Nanobody variants against a Spirosoma redoxin domain

This site on a redoxin domain-containing protein from Spirosoma poses a problem of mixed chemistry. Leucine and isoleucine side chains lie among arginines, a glutamine and exposed backbone, so a binder must cover nonpolar surface without leaving polar groups unpartnered.

Target sequence: MNTECPISQQYVRMLSVLSRQYALSVRFVALFPSKTDTPRLIQAFGKDYGLTFPGRPDAGAKLARQLRARVTPEVVVLDTTGRIRYRGAIDDWYLALGKHRSDVTEPYLPNALNALIAGNEVTVRETEAVGCLIE

Starting nanobody (VHH): QVQLQESGGGLVQPGGSLRLSCAASGFDDSTITMRWYRQAPGEEREFVAFILTGDGYTNYADSVKGRFTISRDNGKNTLYLQMNSLKPEDTAVYFCVAMDFLNNDSWGQGTQVTVSS

The predicted pose of the binder on its target:
Amino acid sequence: MNTECPISQQYVRMLSVLSRQYALSVRFVALFPSKTDTPRLIQAFGKDYGLTFPGRPDAGAKLARQLRARVTPEVVVLDTTGRIRYRGAIDDWYLALGKHRSDVTEPYLPNALNALIAGNEVTVRETEAVGCLIE
Amino acid sequence: QVQLQESGGGLVQPGGSLRLSCAASGFDDSTITMRWYRQAPGEEREFVAFILTGDGYTNYADSVKGRFTISRDNGKNTLYLQMNSLKPEDTAVYFCVAMDFLNNDSWGQGTQVTVSS
């Protein structure tokens, strides 16, 4: 996530709802790879937009770069053994910067989480996220 | 290509401790996790622990939680497994594993740990 990214800002409520919905099964962490996102700014962002799960800086974008994350917001889902089970967009709401659908038609992240909780394979394992470029 | 070599295995009494090491070479930013797996005779390989190479986040199998600690040297290519309060059921060949961002695994050769009175 990036505190100054409009797409990151728009997704905070959805992610906070998902965080509570899956709280018994899934741990959510928000990583902020931007150099300008200090711990203080991240805390203020969390208060302003209603972030309900932990957020912290990703110093030097180290973890984002390792996971090949390109934009904010972008998600990576790891299972308990550390394998990547899903990466990409939260859903298909955004088509481009400044352009989104009226309704979500493909809820990629909820579908992946539901499959993993049920012990099933994730059918859509990778998507292209729309957001603000990292760096 | 990540290359991995385990060491530190051996024979130990129940309740004892061992520290496994894994020397790694060929690391780059594509290596996402380092992991320990183990395989007892006649059993399938079992997950033990992982560490994210980026920020040091760790997780453990329930069977070793509180007894085993996975760690890395800062800026070094060495993975450790500290094993305390060892039990006979911990007897296995222990493997060091590196995983890249495409979920491709590189495995070490393994080191034998035997817990016996």

Numbering runs sequentially along each chain, not by an antibody scheme. All structures and outcomes here are computed predictions about the interface, not measurements.

Initially, the nanobody's CDR1 and CDR2 meet the target helix bearing Q66 and L67, while CDR2 and CDR3 flank the target loop from T80 to I84. Each variant is compared with the parent sequence, the best design up to that point. Substitutions always refer to the nanobody.

The predicted grip of the G54S+Y57N variant on the target loosens sharply. In the parent's CDR2, the G54 backbone hydrogen-bonds to target Q66, and Y57 rests against target R27. The variant has no reliable docked structure, so neither substitution can be singled out.

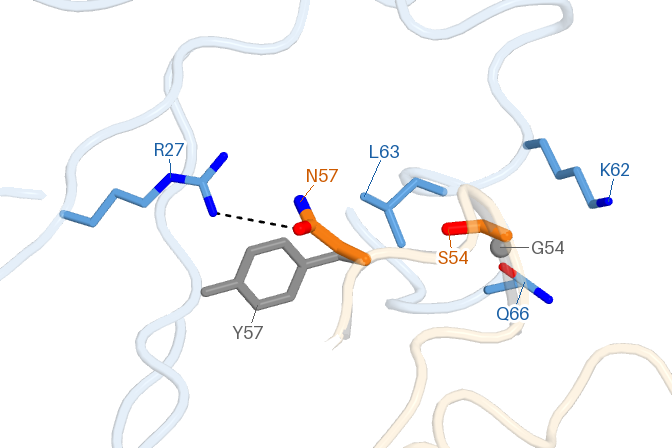
G54S+Y57N near target R27, K62, L63 and Q66, with old side chains gray, new ones orange and target residues blue. In every panel, a dashed line is a polar contact in that particular model; the text goes by what most predictions agree on, which may be fewer bonds.

With G54A+N103Y, computed binding comes out far weaker than for the parent sequence. N103 in CDR3 normally hydrogen-bonds to target R83 and the backbone of I84. A tyrosine may not fit in place of that small amide, but G54 changes too, and no credible complex emerges to separate the effects.

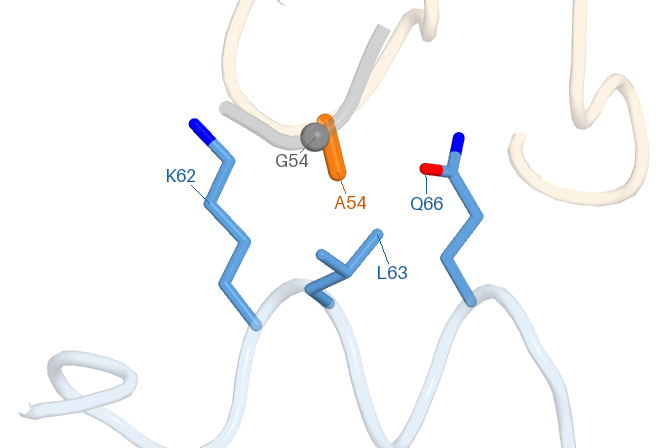
G54A beside target K62, L63 and Q66.

Per the model, Y57G probably impairs recognition of the target. Glycine loses the ring's contact with target R27, and the backbone bond from binder T31 to target Q66 also disappears. An aromatic face suits arginine's flat, charged end and may help steady the binder.

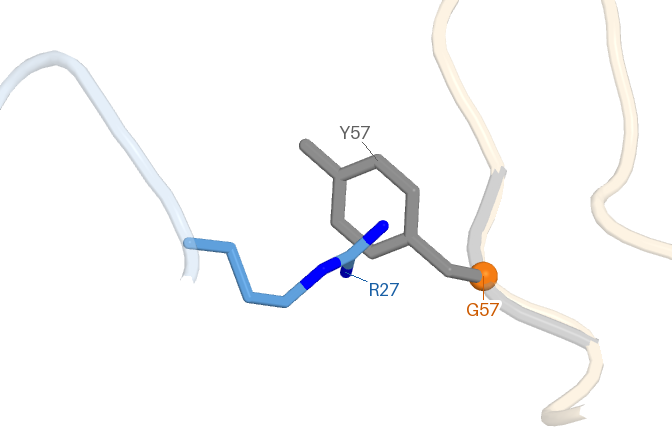
Y57G and target R27, with the old binder laid onto the new pose.

The modelled grip of the F101Y variant tightens, and it becomes the parent sequence. This CDR3 ring still lies against target R68, its backbone still bonds to target R87, and binder M99 now reaches target G82. The hydroxyl shows no bond of its own, so the contacts do not fully explain the gain.

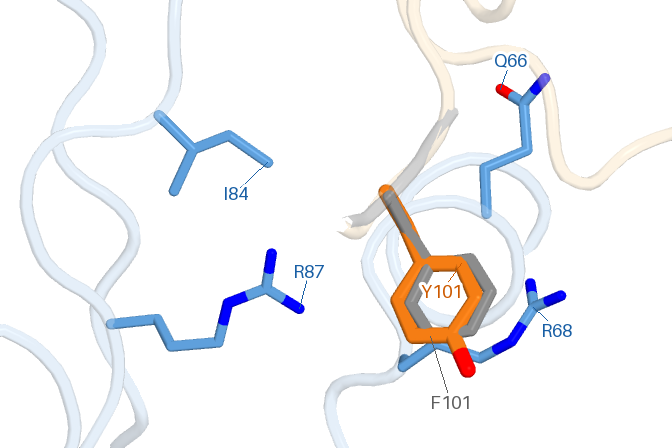
F101Y with target Q66, R68, I84 and R87.

With T31I+I32F, predicted binding comes out stronger, and both CDR1 substitutions are carried forward. Position 31 keeps its backbone bond to target Q66. Whereas I32 touched target Q66 and L67, F32 spans L67, L78 and I84. Binder Y101 also gains L67, although T33 and M99 ease away from target G82. Better coverage of the nonpolar patch is a plausible cause, but neither substitution is tested alone.

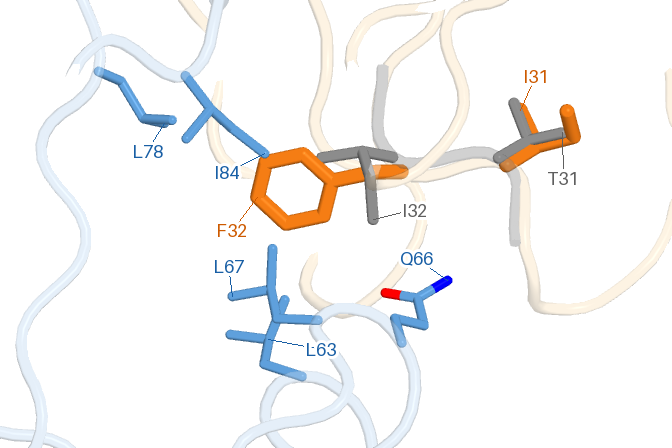
T31I+I32F with target L63, Q66, L67, L78 and I84.

Per the model, G54R+D105Y probably impairs recognition severely. It places a long cation near target K62 and removes the salt bridge between D105 in CDR3 and target R83. Either could be costly, and the prediction settles on no dependable complex.

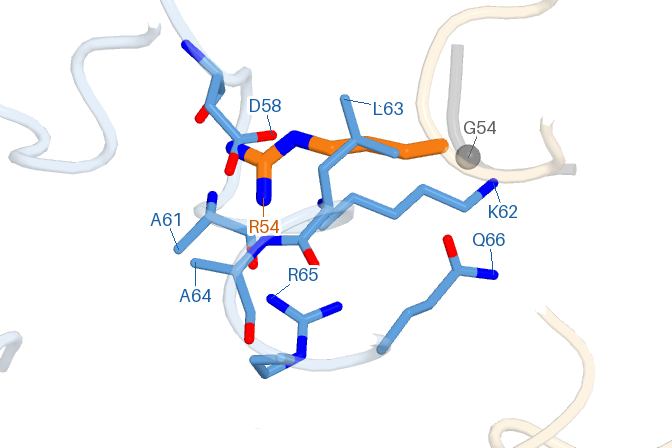
G54R near target K62, L63, R65 and Q66, with the variant laid onto the earlier design's pose.

The computed grip of the L102I+N103R variant loosens. In CDR3, L102 only grazed target R87, and I102 has no lasting contact. R103 keeps the bond to the target's I84 backbone but loses R83 and approaches target R125, where like charges may repel. Binder Y101 also loses its backbone bond to R87.

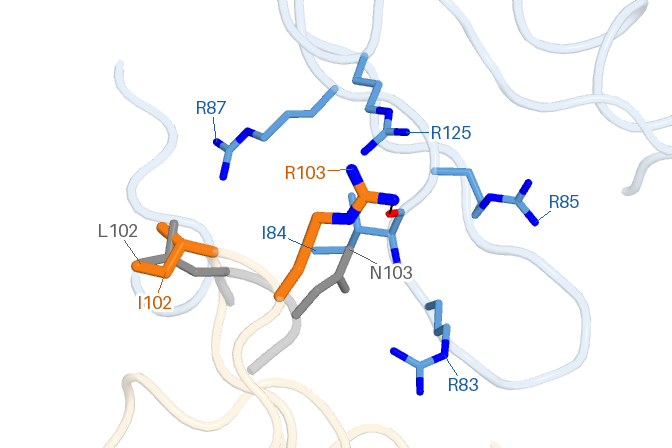
L102I+N103R with target R83, I84, R85, R87 and R125.

With F32R+Y57E, predicted binding comes out far weaker, with no trustworthy docking. A charge replaces the ring covering target L67, L78 and I84, where burying it would be expensive. Glutamate could in principle pair with target R27, but it displaces a tyrosine that both touched and hydrogen-bonded to that residue.

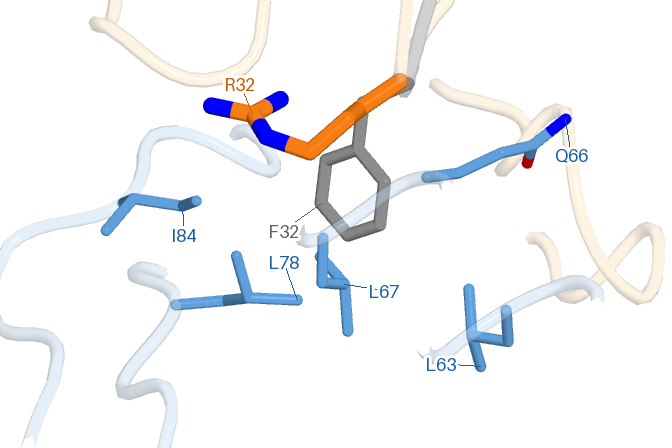
F32R with target L63, Q66, L67, L78 and I84.

Per the model, D105Y alone probably impairs recognition severely. Tyrosine cannot replace the salt bridge to target R83, and no reliable complex forms. This suggests that the charge pair is an anchor, and that its loss could suffice to explain the G54R+D105Y result.

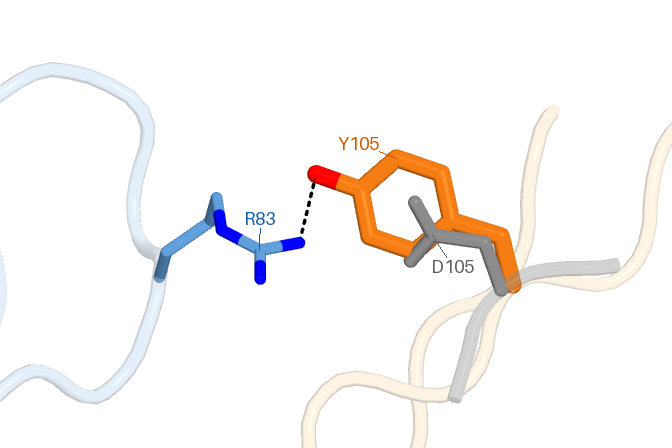
D105Y beside target R83.

The modelled grip of the F50Q+L102Q variant loosens greatly. F50 in CDR2 lay across target T80, T81 and G82, whereas L102 was peripheral. Losing that flat cover for the loop seems the likelier cause, though the variant gives no convincing structure to check.

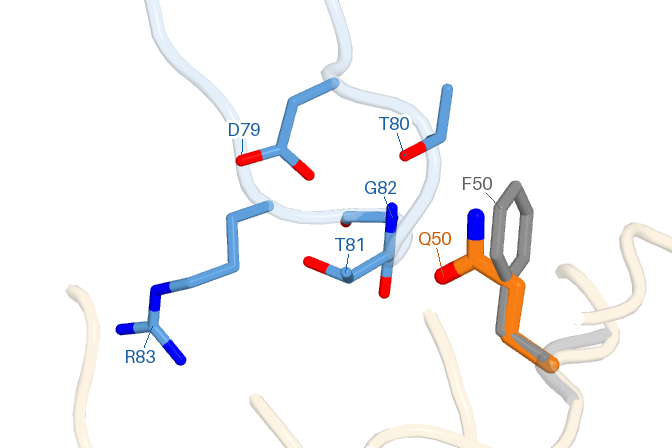
F50Q near target D79 through R83, with the variant laid onto the earlier design's pose.

With T33F, computed binding comes out far weaker. T33 in CDR1 only brushes target G82, and the variant finds no dependable placement. There may be too little room beside the loop for a rigid ring.

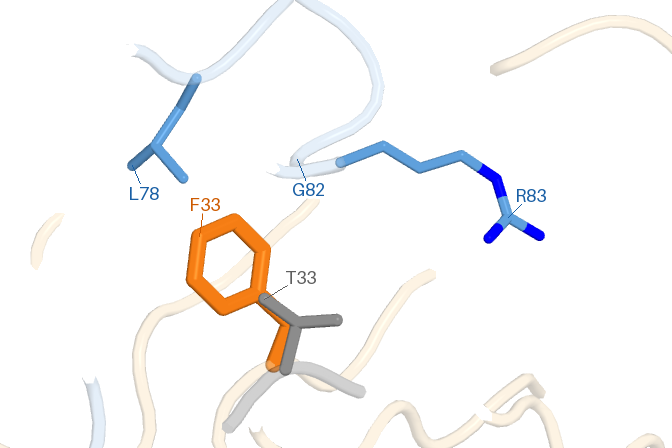
T33F with target L78, G82 and R83.

Per the model, G54Q+L102F probably impairs recognition severely. Q54 gives up glycine's backbone bond and merely skims target K62 and Q66, while F102 stays marginal at target R87. Binder D29 trades its salt bridge with target R68 for a backbone bond to Q66. Binder F32 gains target L63 and Q66, but D55 loses L63 and Y101 loses L67. The longer side chain at 54 may shift the binder along the helix.

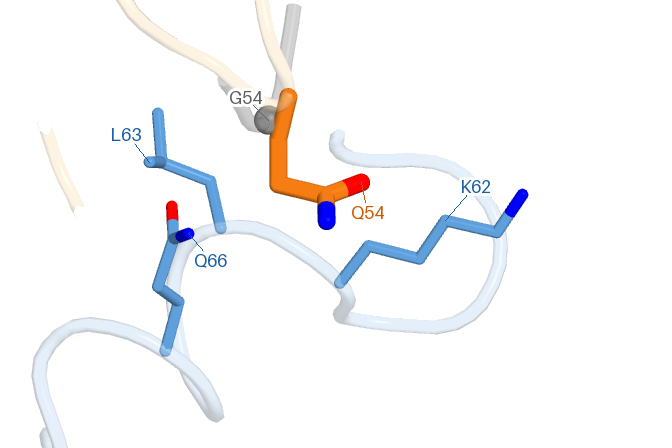
G54Q with target K62, L63 and Q66.

The predicted grip of the R35S variant loosens. Binder R35 sat near the like-charged target R83, whereas serine just reaches target T81, and binder T33 gains a bond to the target's G82 backbone. Relieving repulsion should help, so the contacts leave this result unexplained; arginine may fill space or support neighboring residues.

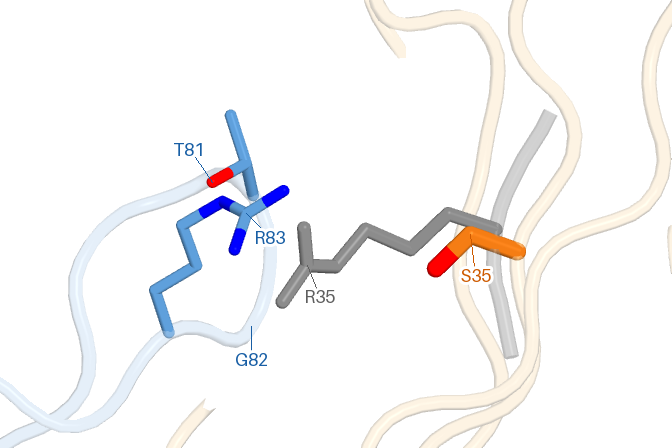
R35S with target T81, G82 and R83.

With F32L+M99Q, modelled binding comes out weaker. L32 retains target L67 and I84 but falls short of L78. In CDR3, Q99 exchanges methionine's contact with target R83 and I84 for a bond to the G82 backbone. Binder D55 and Y101 also lose target L63 and L67, respectively. Thinner nonpolar coverage is a reasonable explanation.

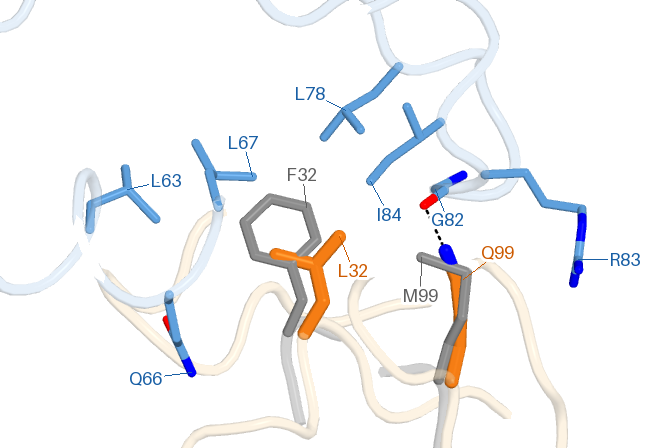
F32L+M99Q with target L63, Q66, L67, L78, G82, R83 and I84.

Per the model, L52I+G54S probably enhances recognition, and this variant becomes the parent sequence. In CDR2, I52 trades firm contact with target L78 for light touches on L63, Q66 and L78. S54 nestles against target K62 and L63 and hydrogen-bonds to Q66. Binder F32 spreads onto L63 and Q66, and framework Y37 bonds to target R83, while binder F50 loses T80 and D55 loses L63. Serine at 54 is thus workable here, so its earlier poor showing may reflect Y57N or the different surroundings.

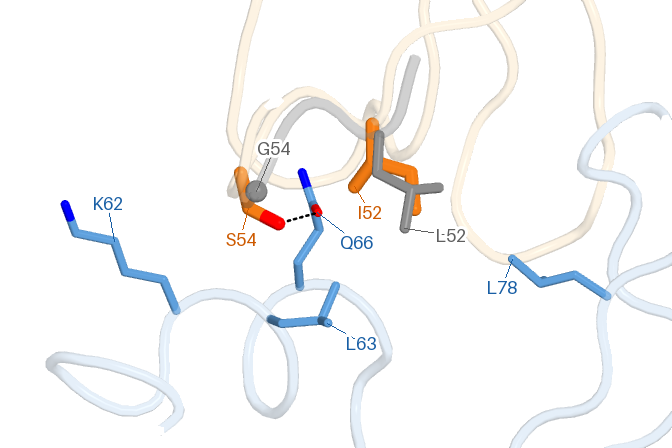
L52I+G54S with target K62, L63, Q66 and L78.

The computed grip of the M99Q+N104R variant neither tightens nor loosens appreciably, and the parent sequence stays. Q99 keeps contact with target R83 and bonds to the G82 backbone, but binder N103 loses its backbone bond to R83, perhaps an even trade. Position 104 has no persistent target contact with either side chain. This tolerance points toward F32L as the earlier liability.

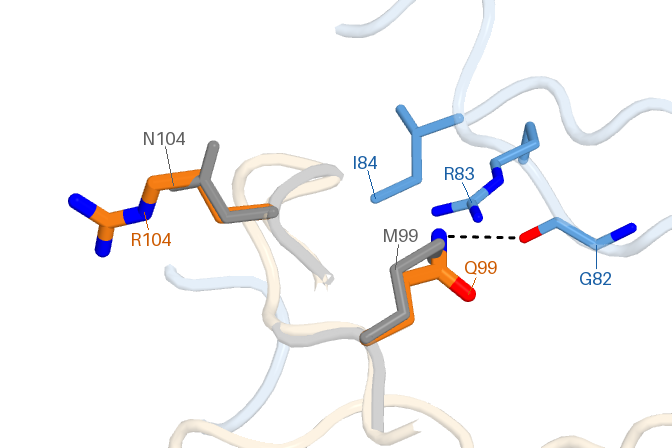
M99Q+N104R with target G82, R83 and I84.

With S54L+Y101F, predicted binding comes out far weaker. L54 touches target K62 and Q66 but loses L63 and the hydrogen bond to Q66. F101 keeps target R68 and R87 but loses L67. Binder D29 gains a backbone bond to Q66, evidently without compensating. Both substitutions may contribute, since one removes a polar contact and the other reverses a favorable change.

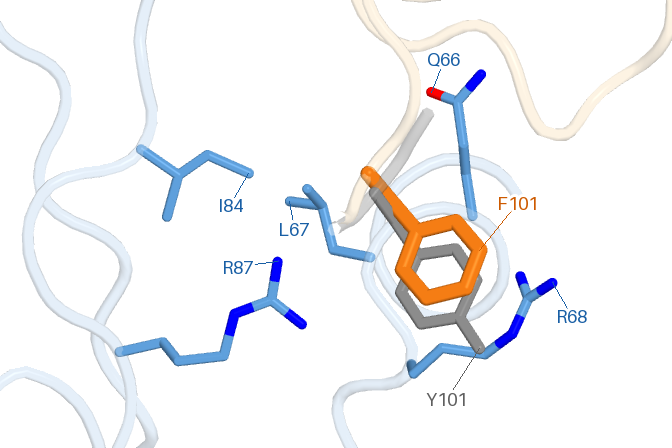
Y101F with target Q66, L67, R68, I84 and R87.

Per the model, T33L+M99Q probably leaves recognition about unchanged, and it is not carried forward. L33 sits more firmly on target G82, suggesting that leucine fits where phenylalanine did not. Q99 bonds to target R83 and the G82 backbone. Binder D29, F50 and I52 add contacts with target R68, T80 and L63, respectively, but binder Y37 and S54 lose their bonds to R83 and Q66, which may cancel the gains.

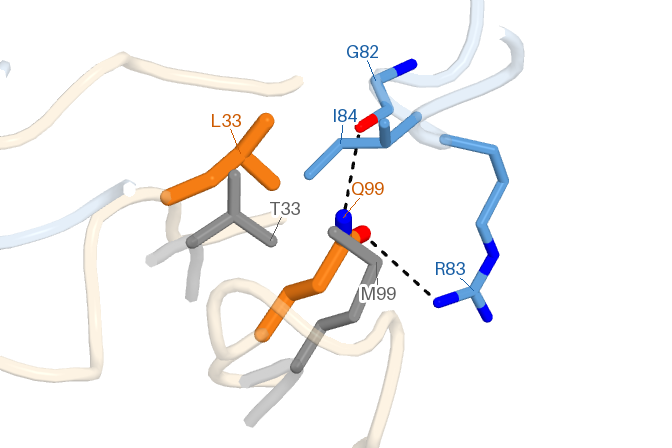
T33L+M99Q with target G82, R83 and I84.

The best design overall is T31I+I32F+L52I+G54S+F101Y. It is predicted to bind far better than the starting nanobody, with a confidently modelled interface.

Final sequence: QVQLQESGGGLVQPGGSLRLSCAASGFDDSIFTMRWYRQAPGEEREFVAFIITSDGYTNYADSVKGRFTISRDNGKNTLYLQMNSLKPEDTAVYFCVAMDYLNNDSWGQGTQVTVSS

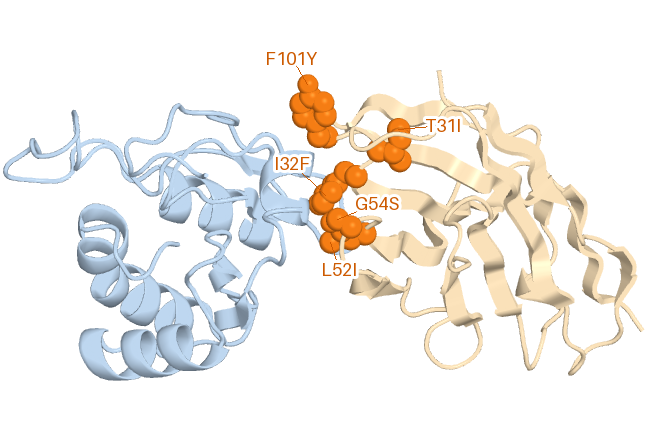
The final complex, with the target pale blue, the binder pale orange and side chains that differ from the start as orange spheres.

For this target, the predictions favor phenylalanine at binder position 32, covering target L63, L67, L78 and I84, and tyrosine at 101 against L67 and R68. They favor retaining the rings of binder F47 and F50 over the target loop around T81, and Y57 on the side toward target R27. Target Q66 is best met by hydrogen bonds from the binder's position 31 backbone, T53 and a small residue at 54, preferably serine alongside I52. Binder D29, D55 and D105 pair with target R68, R56 and R83, with the evidence strongest for D105, and N103 supplies a compact amide for the I84 backbone.

The predictions disfavor an aromatic ring at binder position 33, tyrosine at 105 and trimming R35 or Y57. Less certainly, because the substitutions come in pairs, they disfavor bulk at 54 or 103, glutamine at 50, and a smaller or charged residue at 32. Positions 99 and 104 appear more forgiving.